Engineer: What is the target?

Analyst: A hypervirulence associated protein TUDOR domain-containing protein from Polyporales, possibly just one domain of it. Its site combines loops, strand residues and a short helical stretch.

Engineer: The target sequence is MTDKLEEGQDVSWRWGGGNPSGKVAEIVEEGKAEVTSNKGNTVSRNAREGDPAVKISRDGNDVVKLAHELNEVKDA

The starting binder, a nanobody numbered sequentially along its chain, is QVQLQESGGGLVQAGGSLRLSCAASGRTDSITEMGWFRQAPGTEREFVAAIDVGFGETYYADSVKGRFTISIDKAKNTVYLQMNSLKPEDTAVYYCAAVTEDSPNGRYDYWGQGTQVTVSS

The two are predicted to dock like this:
Amino acid sequence: MTDKLEEGQDVSWRWGGGNPSGKVAEIVEEGKAEVTSNKGNTVSRNAREGDPAVKISRDGNDVVKLAHELNEVKDA
Amino acid sequence: QVQLQESGGGLVQAGGSLRLSCAASGRTDSITEMGWFRQAPGTEREFVAAIDVGFGETYYADSVKGRFTISIDKAKNTVYLQMNSLKPEDTAVYYCAAVTEDSPNGRYDYWGQGTQVTVSS
């Protein structure tokens, strides 16, 4: 499954009642992935075996998700 | 595991206000998102509001924007839904829900029992 995730890939995830999307900026296979919000807060996720922590860039705040939380967005 | 308990529902006149509470217990440190849903008889359950535990960002259904406010008291592990300017169409059973780091596909997989809100004209 991790061989399907690449930097620059478009992904989506569920948030509230929507499915925002963004581009994979970094795949952290061991240890912690951390992002900082526009308000200066930090959020992190710890990678797990077979479930990397993924930093995602988008307009607005960057996000960090575990790979199992992400969906592939095809060329649409 | 996570347990959720709603409270604060009741009968209110149109134009009135109610505040719902949802107390979380159990493995509350694993919670990443909390939200409110509602279901009126004969309809599908619909999303109302969510709050991200990390950055505290909020998300509202269009039908409640400007009238409802979701907030969290991290010290009490409790999320609130302040409902103002209530309308008869807000009548429903309101459910609290949670997402954890282990939730499959990042979906809401923990739910409370629901609390009835009835708005009379």
């Amino acid at each position: 499954m991790t061989d399907k995730l690449e930097e620059g890939q478009d992904v989506s995830w569920r948030w509230g009642g929507g499915n925002p999307s963004g581009k994979v900026a970094e795949i952290v296979e061991e240890g912690k992935a951390e992002v900082t919000s526009n308000k200066g807060n930090t959020v992190s996720r710890n990678a797990r075996e077979g479930d990397p922590a993924v930093k995602i860039s988008r307009d607005g705040n960057d996000v960090v998700k575990l790979a199992h939380e992400l969906n592939e967005v095809k060329d649409a | 595991q996570v347990q959720l308990q709603e409270s604060g529902g009741g009968l209110v006149q149109a134009g009135g206000s109610l505040r719902l509470s949802c107390a979380a217990s159990g493995r509350t440190d694993s919670i990443t998102e909390m939200g409110w849903f509602r279901q009126a008889p004969g309809t599908e359950r619909e999303f109302v509001a969510a709050i991200d535990v990390g950055f505290g960002e909020t998300y509202y259904a269009d039908s409640v924007k400007g009238r409802f406010t979701i907030s969290i008291d991290k010290a009490k592990n409790t999320v609130y839904l302040q409902m103002n300017s209530l309308k008869p169409e807000d009548t429903a059973v309101y459910y609290c829900a949670a997402v954890t780091e282990d939730s499959p596909n990042g979906r809401y997989d923990y739910w409370g029992q629901g609390t009835q809100v009835t708005v009379s004209s």

How do they meet?

Analyst: The nanobody covers the target's Trp15 and the glycines after it, and pairs acidic side chains with the target's Arg14, Arg48 and Arg58. All structures and binding outcomes here come from prediction, not measurement.

Engineer: What about E57L/S103Y in the nanobody?

Analyst: Glu57 in CDR2 forms a salt bridge with target Arg58 and a hydrogen bond with Asn61; Ser103 in CDR3 hydrogen-bonds through its backbone to target His68. The variant ranks far lower than the start, with no reliable pose. Leucine cannot pair with arginine, which may contribute.

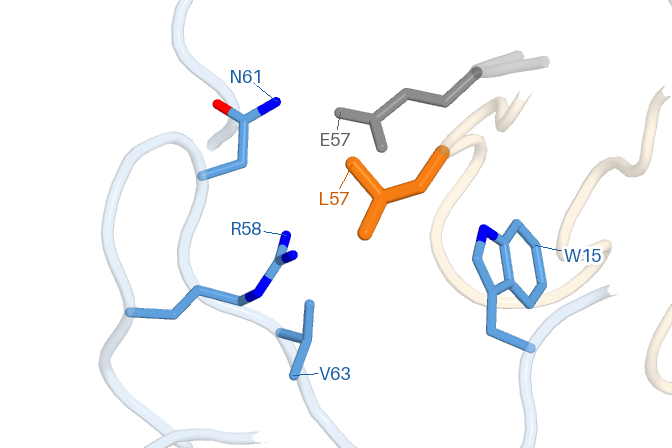
E57L near target Arg58 and Asn61, with the old side chain gray, the new one orange and target residues blue. Here and below, any dashes link polar atoms that lie close in one sampled model; the text goes by what most predictions agree on, which may be fewer bonds.

Engineer: And A50I/T100K?

Analyst: Ala50 in CDR2 grazes target Trp15 and Gly16, while Thr100 in CDR3 grazes target Glu69. This is expected to be a much weaker binder, and its placement is uncertain. Isoleucine may crowd Trp15, though lysine could equally be responsible.

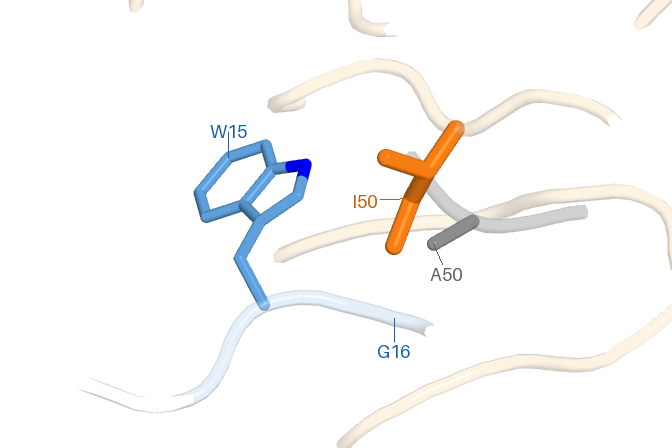
A50I beside target Trp15 and Gly16.

Engineer: What does N105Y/G106W do in CDR3?

Analyst: Asn105 lightly touches target His68 and Glu69, and Gly106 makes a backbone hydrogen bond to target Arg14. The modelled interaction gets much weaker, without a dependable pose. Two large rings may not fit this part of the loop.

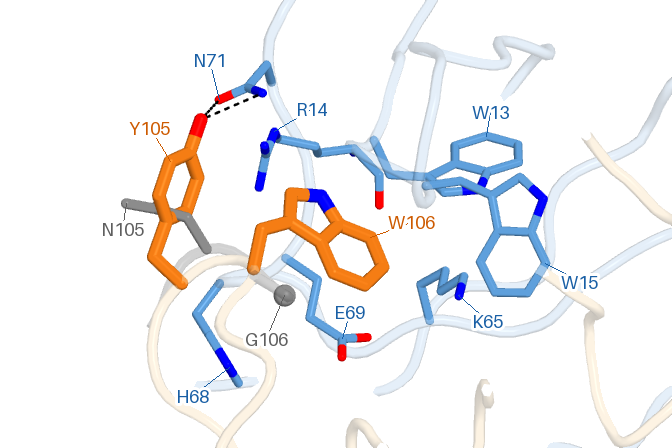
N105Y/G106W near target Arg14, His68 and Glu69.

Engineer: How about Y59T/S103Y?

Analyst: Tyr59 in CDR2 lies across the target from Trp15 to Gly18, and Ser103 has its backbone bond to His68. The pair comes out behind in the prediction, with no clear docking position. Glycines leave backbone exposed, which a flat ring probably covers better than threonine.

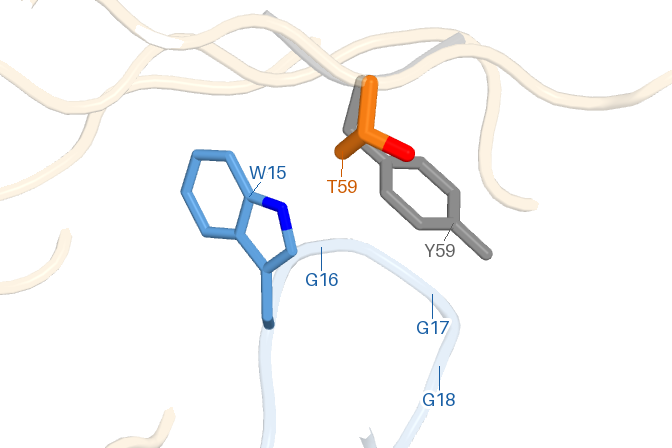
Y59T against target Trp15 through Gly18.

Engineer: And F55L/S103H?

Analyst: Phe55 in CDR2 rests on target Val35, Ser37, Asn41, Thr42, Val43 and Asn61, while Ser103 meets His68. This ranks lower, and the pose is unresolved. Every round putting a ring at 103 has lost ground, but always with a second mutation.

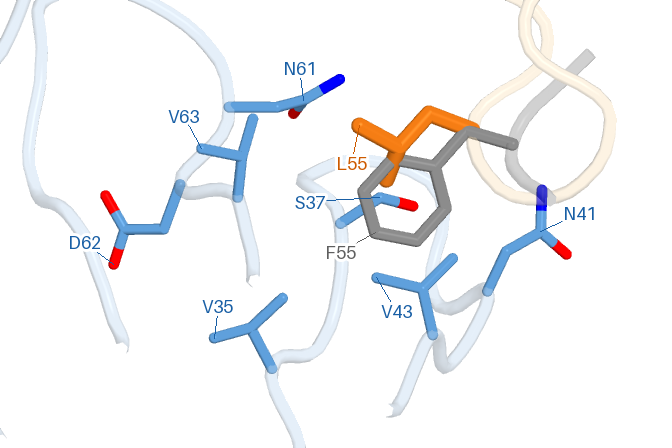
F55L near target Ser37, Val43 and Asn61.

Engineer: What happens with A50T/V99N?

Analyst: Ala50 skims target Trp15 and Gly16; Val99 in CDR3 skims target Arg14. These mutations are expected to reduce affinity sharply. No trustworthy pose emerges, but both replacements tried at 50 are branched and larger than alanine, so space may be tight.

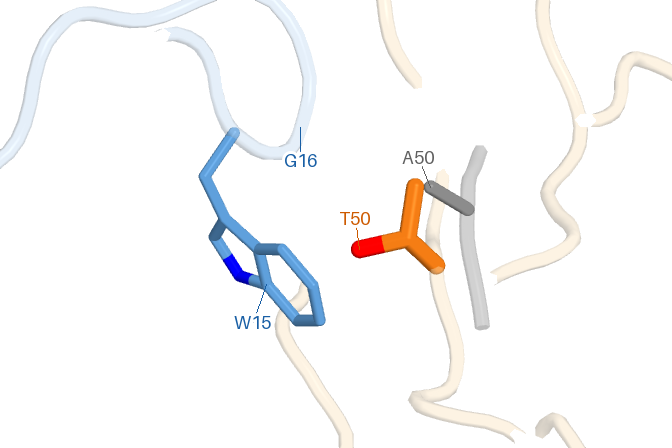
A50T beside target Trp15 and Gly16.

Engineer: What about G56L/N105E?

Analyst: Gly56 in CDR2 has no consistent target contact, and Asn105 only brushes His68 and Glu69. The variant ranks higher and becomes the incumbent, the design later rounds build on and are compared with. Leu56 still lacks a steady contact, Glu105 brushes the same residues, and Phe55 loses target Thr42. The contacts don't explain the gain.

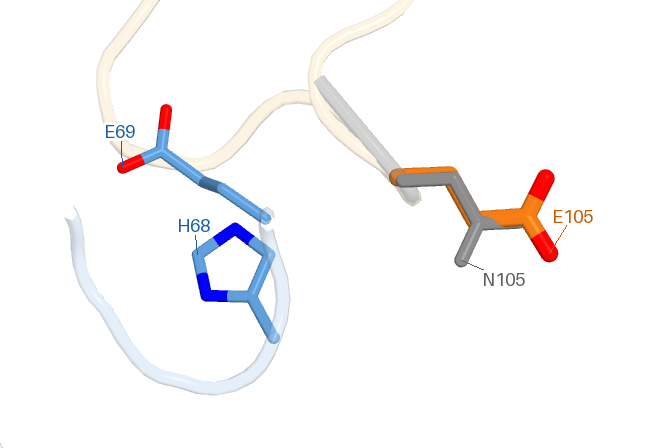
N105E near target His68 and Glu69.

Engineer: How does E33R/G106A fare?

Analyst: Glu33 in CDR1 forms a salt bridge with target Arg14, lies against Trp15 and hydrogen-bonds to the Gly16 backbone. Gly106 also binds Arg14 in the model. The pair falls far behind in the prediction, with no credible pose. Arginine facing Arg14 probably turns attraction into repulsion, though alanine may contribute.

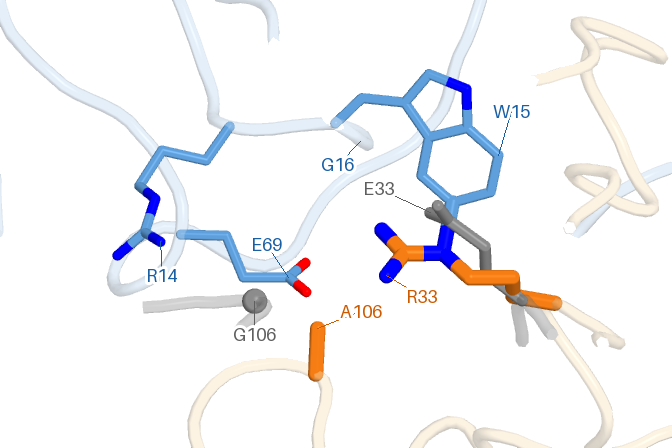
E33R/G106A around target Arg14, Trp15 and Gly16.

Engineer: And D52Q/F55L in CDR2?

Analyst: Asp52 sits against target Trp15; Phe55 covers the patch around target Val43 and makes a backbone hydrogen bond to Asn41. The modelled interaction weakens greatly. Gln52 keeps Trp15, but Leu55 touches only Val43. Tyr59 also loses a hydrogen bond to the target's Gly18 backbone, and binder Glu101 loses contact with target Arg45, suggesting a wider shift.

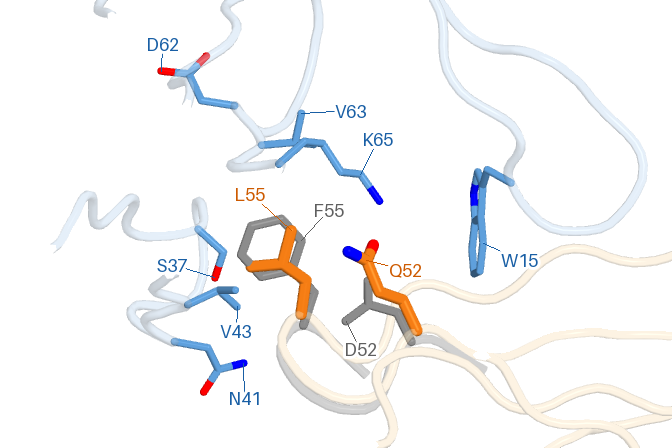
D52Q/F55L near target Trp15, Asn41 and Val43.

Engineer: What about G54A/Y108N?

Analyst: Gly54 in CDR2 grazes target Asn41, Thr42 and Val43, and Tyr108 in CDR3 leans on target Arg14. This ranks much lower and cannot be placed reliably. Aromatic rings pair well with arginine, so losing tyrosine is one plausible cause.

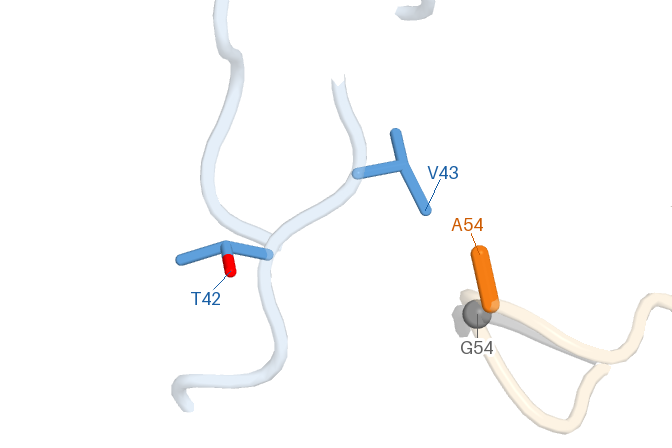
G54A near target Thr42 and Val43, overlaid on the earlier design's pose.

Engineer: And V99T/G106R?

Analyst: Val99 lightly touches target Arg14, to which Gly106 makes its backbone bond. A far weaker binder is expected, with no settled pose. Arginine adds bulk and positive charge beside Arg14, and either might hurt.

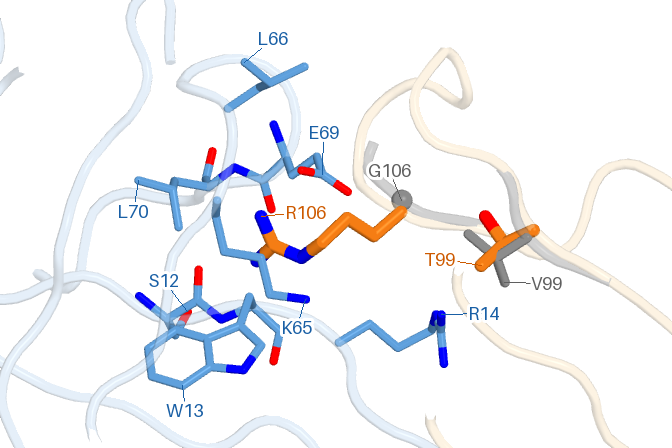
V99T/G106R near target Arg14 and Glu69, overlaid on the earlier design's pose.

Engineer: What does F55L/E105G do?

Analyst: Phe55 covers the target's Val43 patch, and Glu105 brushes His68 and Glu69. This comes out ahead in the prediction and is the new incumbent. Leu55 keeps Val43 and the backbone bond to Asn41, Gly105 remains marginal, and binder Glu57 gains packing against target Asn61. Removing an acid near Glu69 may help. Leucine is evidently tolerated at 55, which casts suspicion on its earlier partners, S103H and D52Q.

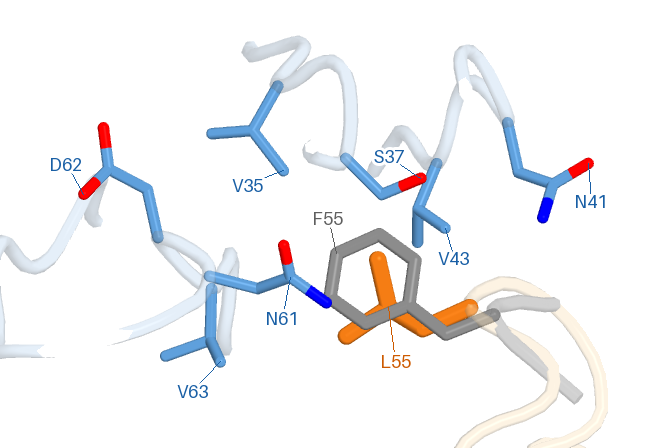
F55L near target Asn41, Val43 and Asn61.

Engineer: How about E57Y/G106T?

Analyst: Glu57 engages target Arg58 and Asn61, and Gly106 bonds to Arg14. The variant ranks far lower. Tyr57 keeps Asn61 and reaches target Ser37 but forfeits the salt bridge, while Thr106 hardly meets Arg14. Binder Tyr108 gains target Gly16, and Tyr59 loses packing on Gly18. Weakened links to two arginines probably outweigh the added packing.

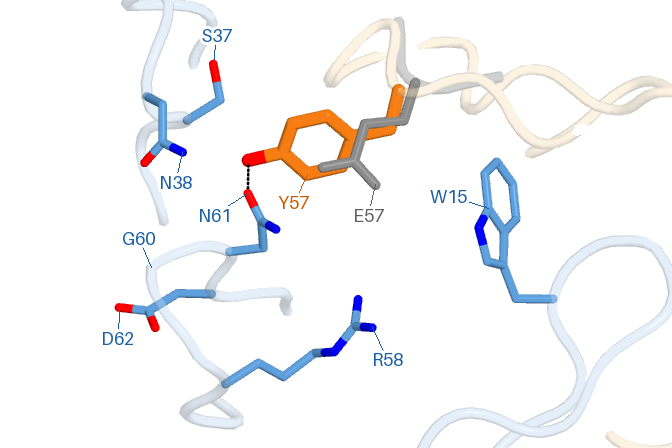
E57Y near target Ser37, Arg58 and Asn61.

Engineer: And T32I/G106N?

Analyst: Thr32 in CDR1 rests against target Arg45, and Gly106 has its bond to Arg14. Predicted affinity drops steeply. Yet Ile32 retains Arg45, and Asn106 keeps the backbone bond, adds another to the Arg14 backbone and touches target Glu69. Leu55 does lose its bond to Asn41, but the contacts explain little. The loop may need glycine's flexibility at 106.

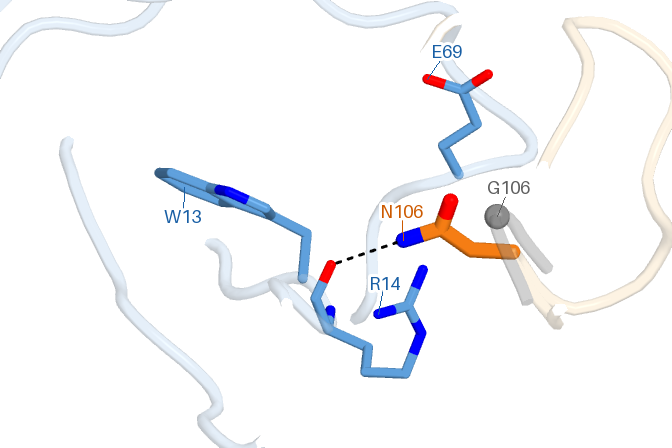
G106N near target Arg14 and Glu69.

Engineer: What about T32E/R107E?

Analyst: Thr32 lies against target Arg45, and Arg107 in CDR3 just reaches target Arg14. The pair is expected to enhance affinity and becomes the incumbent. Glu32 forms a salt bridge with Arg45, despite nearing the like charge of target Glu69, and Glu107 forms one with Arg14. Leu55 gains packing on Asn61 and loses its Asn41 bond. Better charge matching is the likely reason, though neither mutation is tested alone.

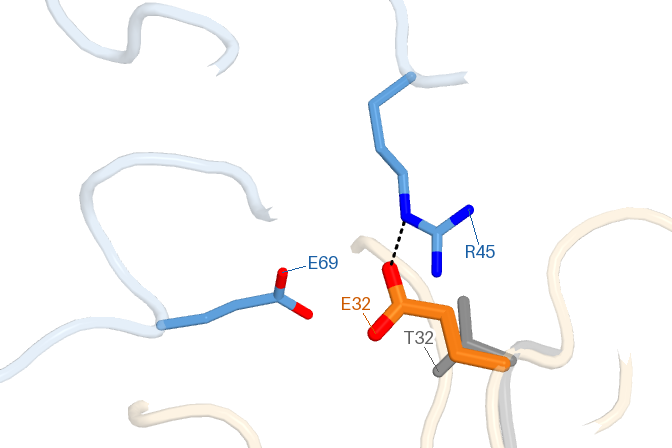
T32E between target Arg45 and Glu69.

Engineer: And I51L/L55R in CDR2?

Analyst: Ile51 grazes target Trp15, and Leu55 nestles against target Ser37, Val43 and Asn61. The modelled interaction gets far weaker, with no convincing pose. A positive charge may suit this patch poorly, especially with target Arg58 nearby, but I51L could share the blame.

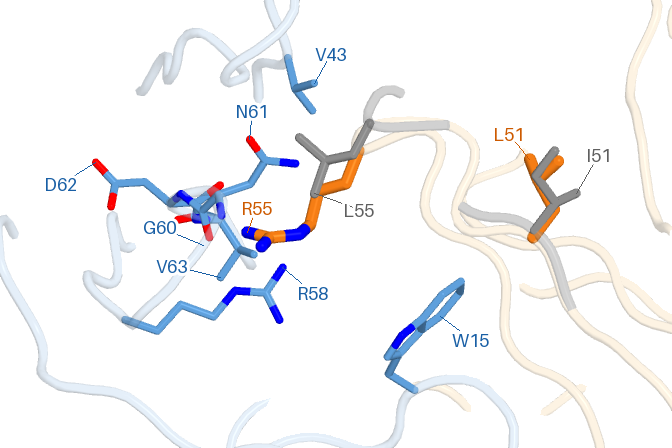
I51L/L55R near target Trp15, Val43 and Arg58, overlaid on the earlier design's pose.

Engineer: Which design is best overall?

Analyst: The incumbent from round 15, carrying T32E/F55L/G56L/N105G/R107E relative to the start. It ranks far higher than the starting nanobody, and its predicted interface is moderately confident. Its sequence is QVQLQESGGGLVQAGGSLRLSCAASGRTDSIEEMGWFRQAPGTEREFVAAIDVGLLETYYADSVKGRFTISIDKAKNTVYLQMNSLKPEDTAVYYCAAVTEDSPGGEYDYWGQGTQVTVSS

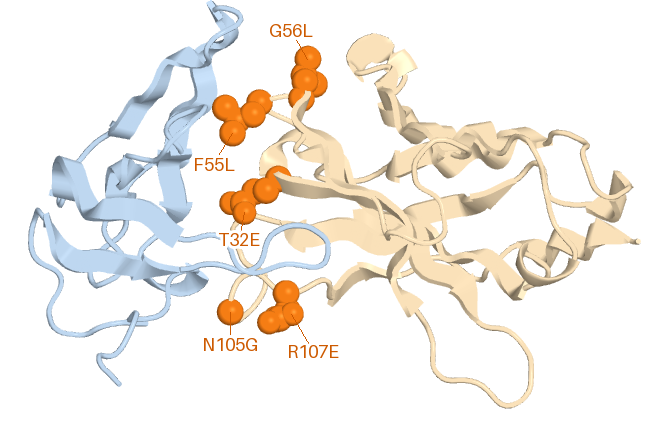
The final complex, with the target pale blue, the binder pale orange and side chains differing from the start as orange spheres.

Engineer: So what does this target want from a binder?

Analyst: The predictions favor acidic side chains facing its arginines: binder Glu33 and Glu107 at Arg14, Glu32 at Arg45, Glu101 and Asp102 at Arg48, and Glu57 at Arg58. They also favor aromatic cover, with binder Tyr59 and framework Phe47 over the target's glycines and Tyr108 against Arg14. Binder Ala50 and Asp52 fit against target Trp15, and a hydrophobic residue at 55, leucine or phenylalanine, suits target Val43. In CDR3, small Ser103 and Gly106 supply backbone bonds to target His68 and Arg14.

The predictions argue against positive charge near those arginines, larger side chains at binder positions 50 and 52, rings at 103, and replacing Gly106, even where contacts increase. Because every round pairs two mutations, these preferences remain inferences.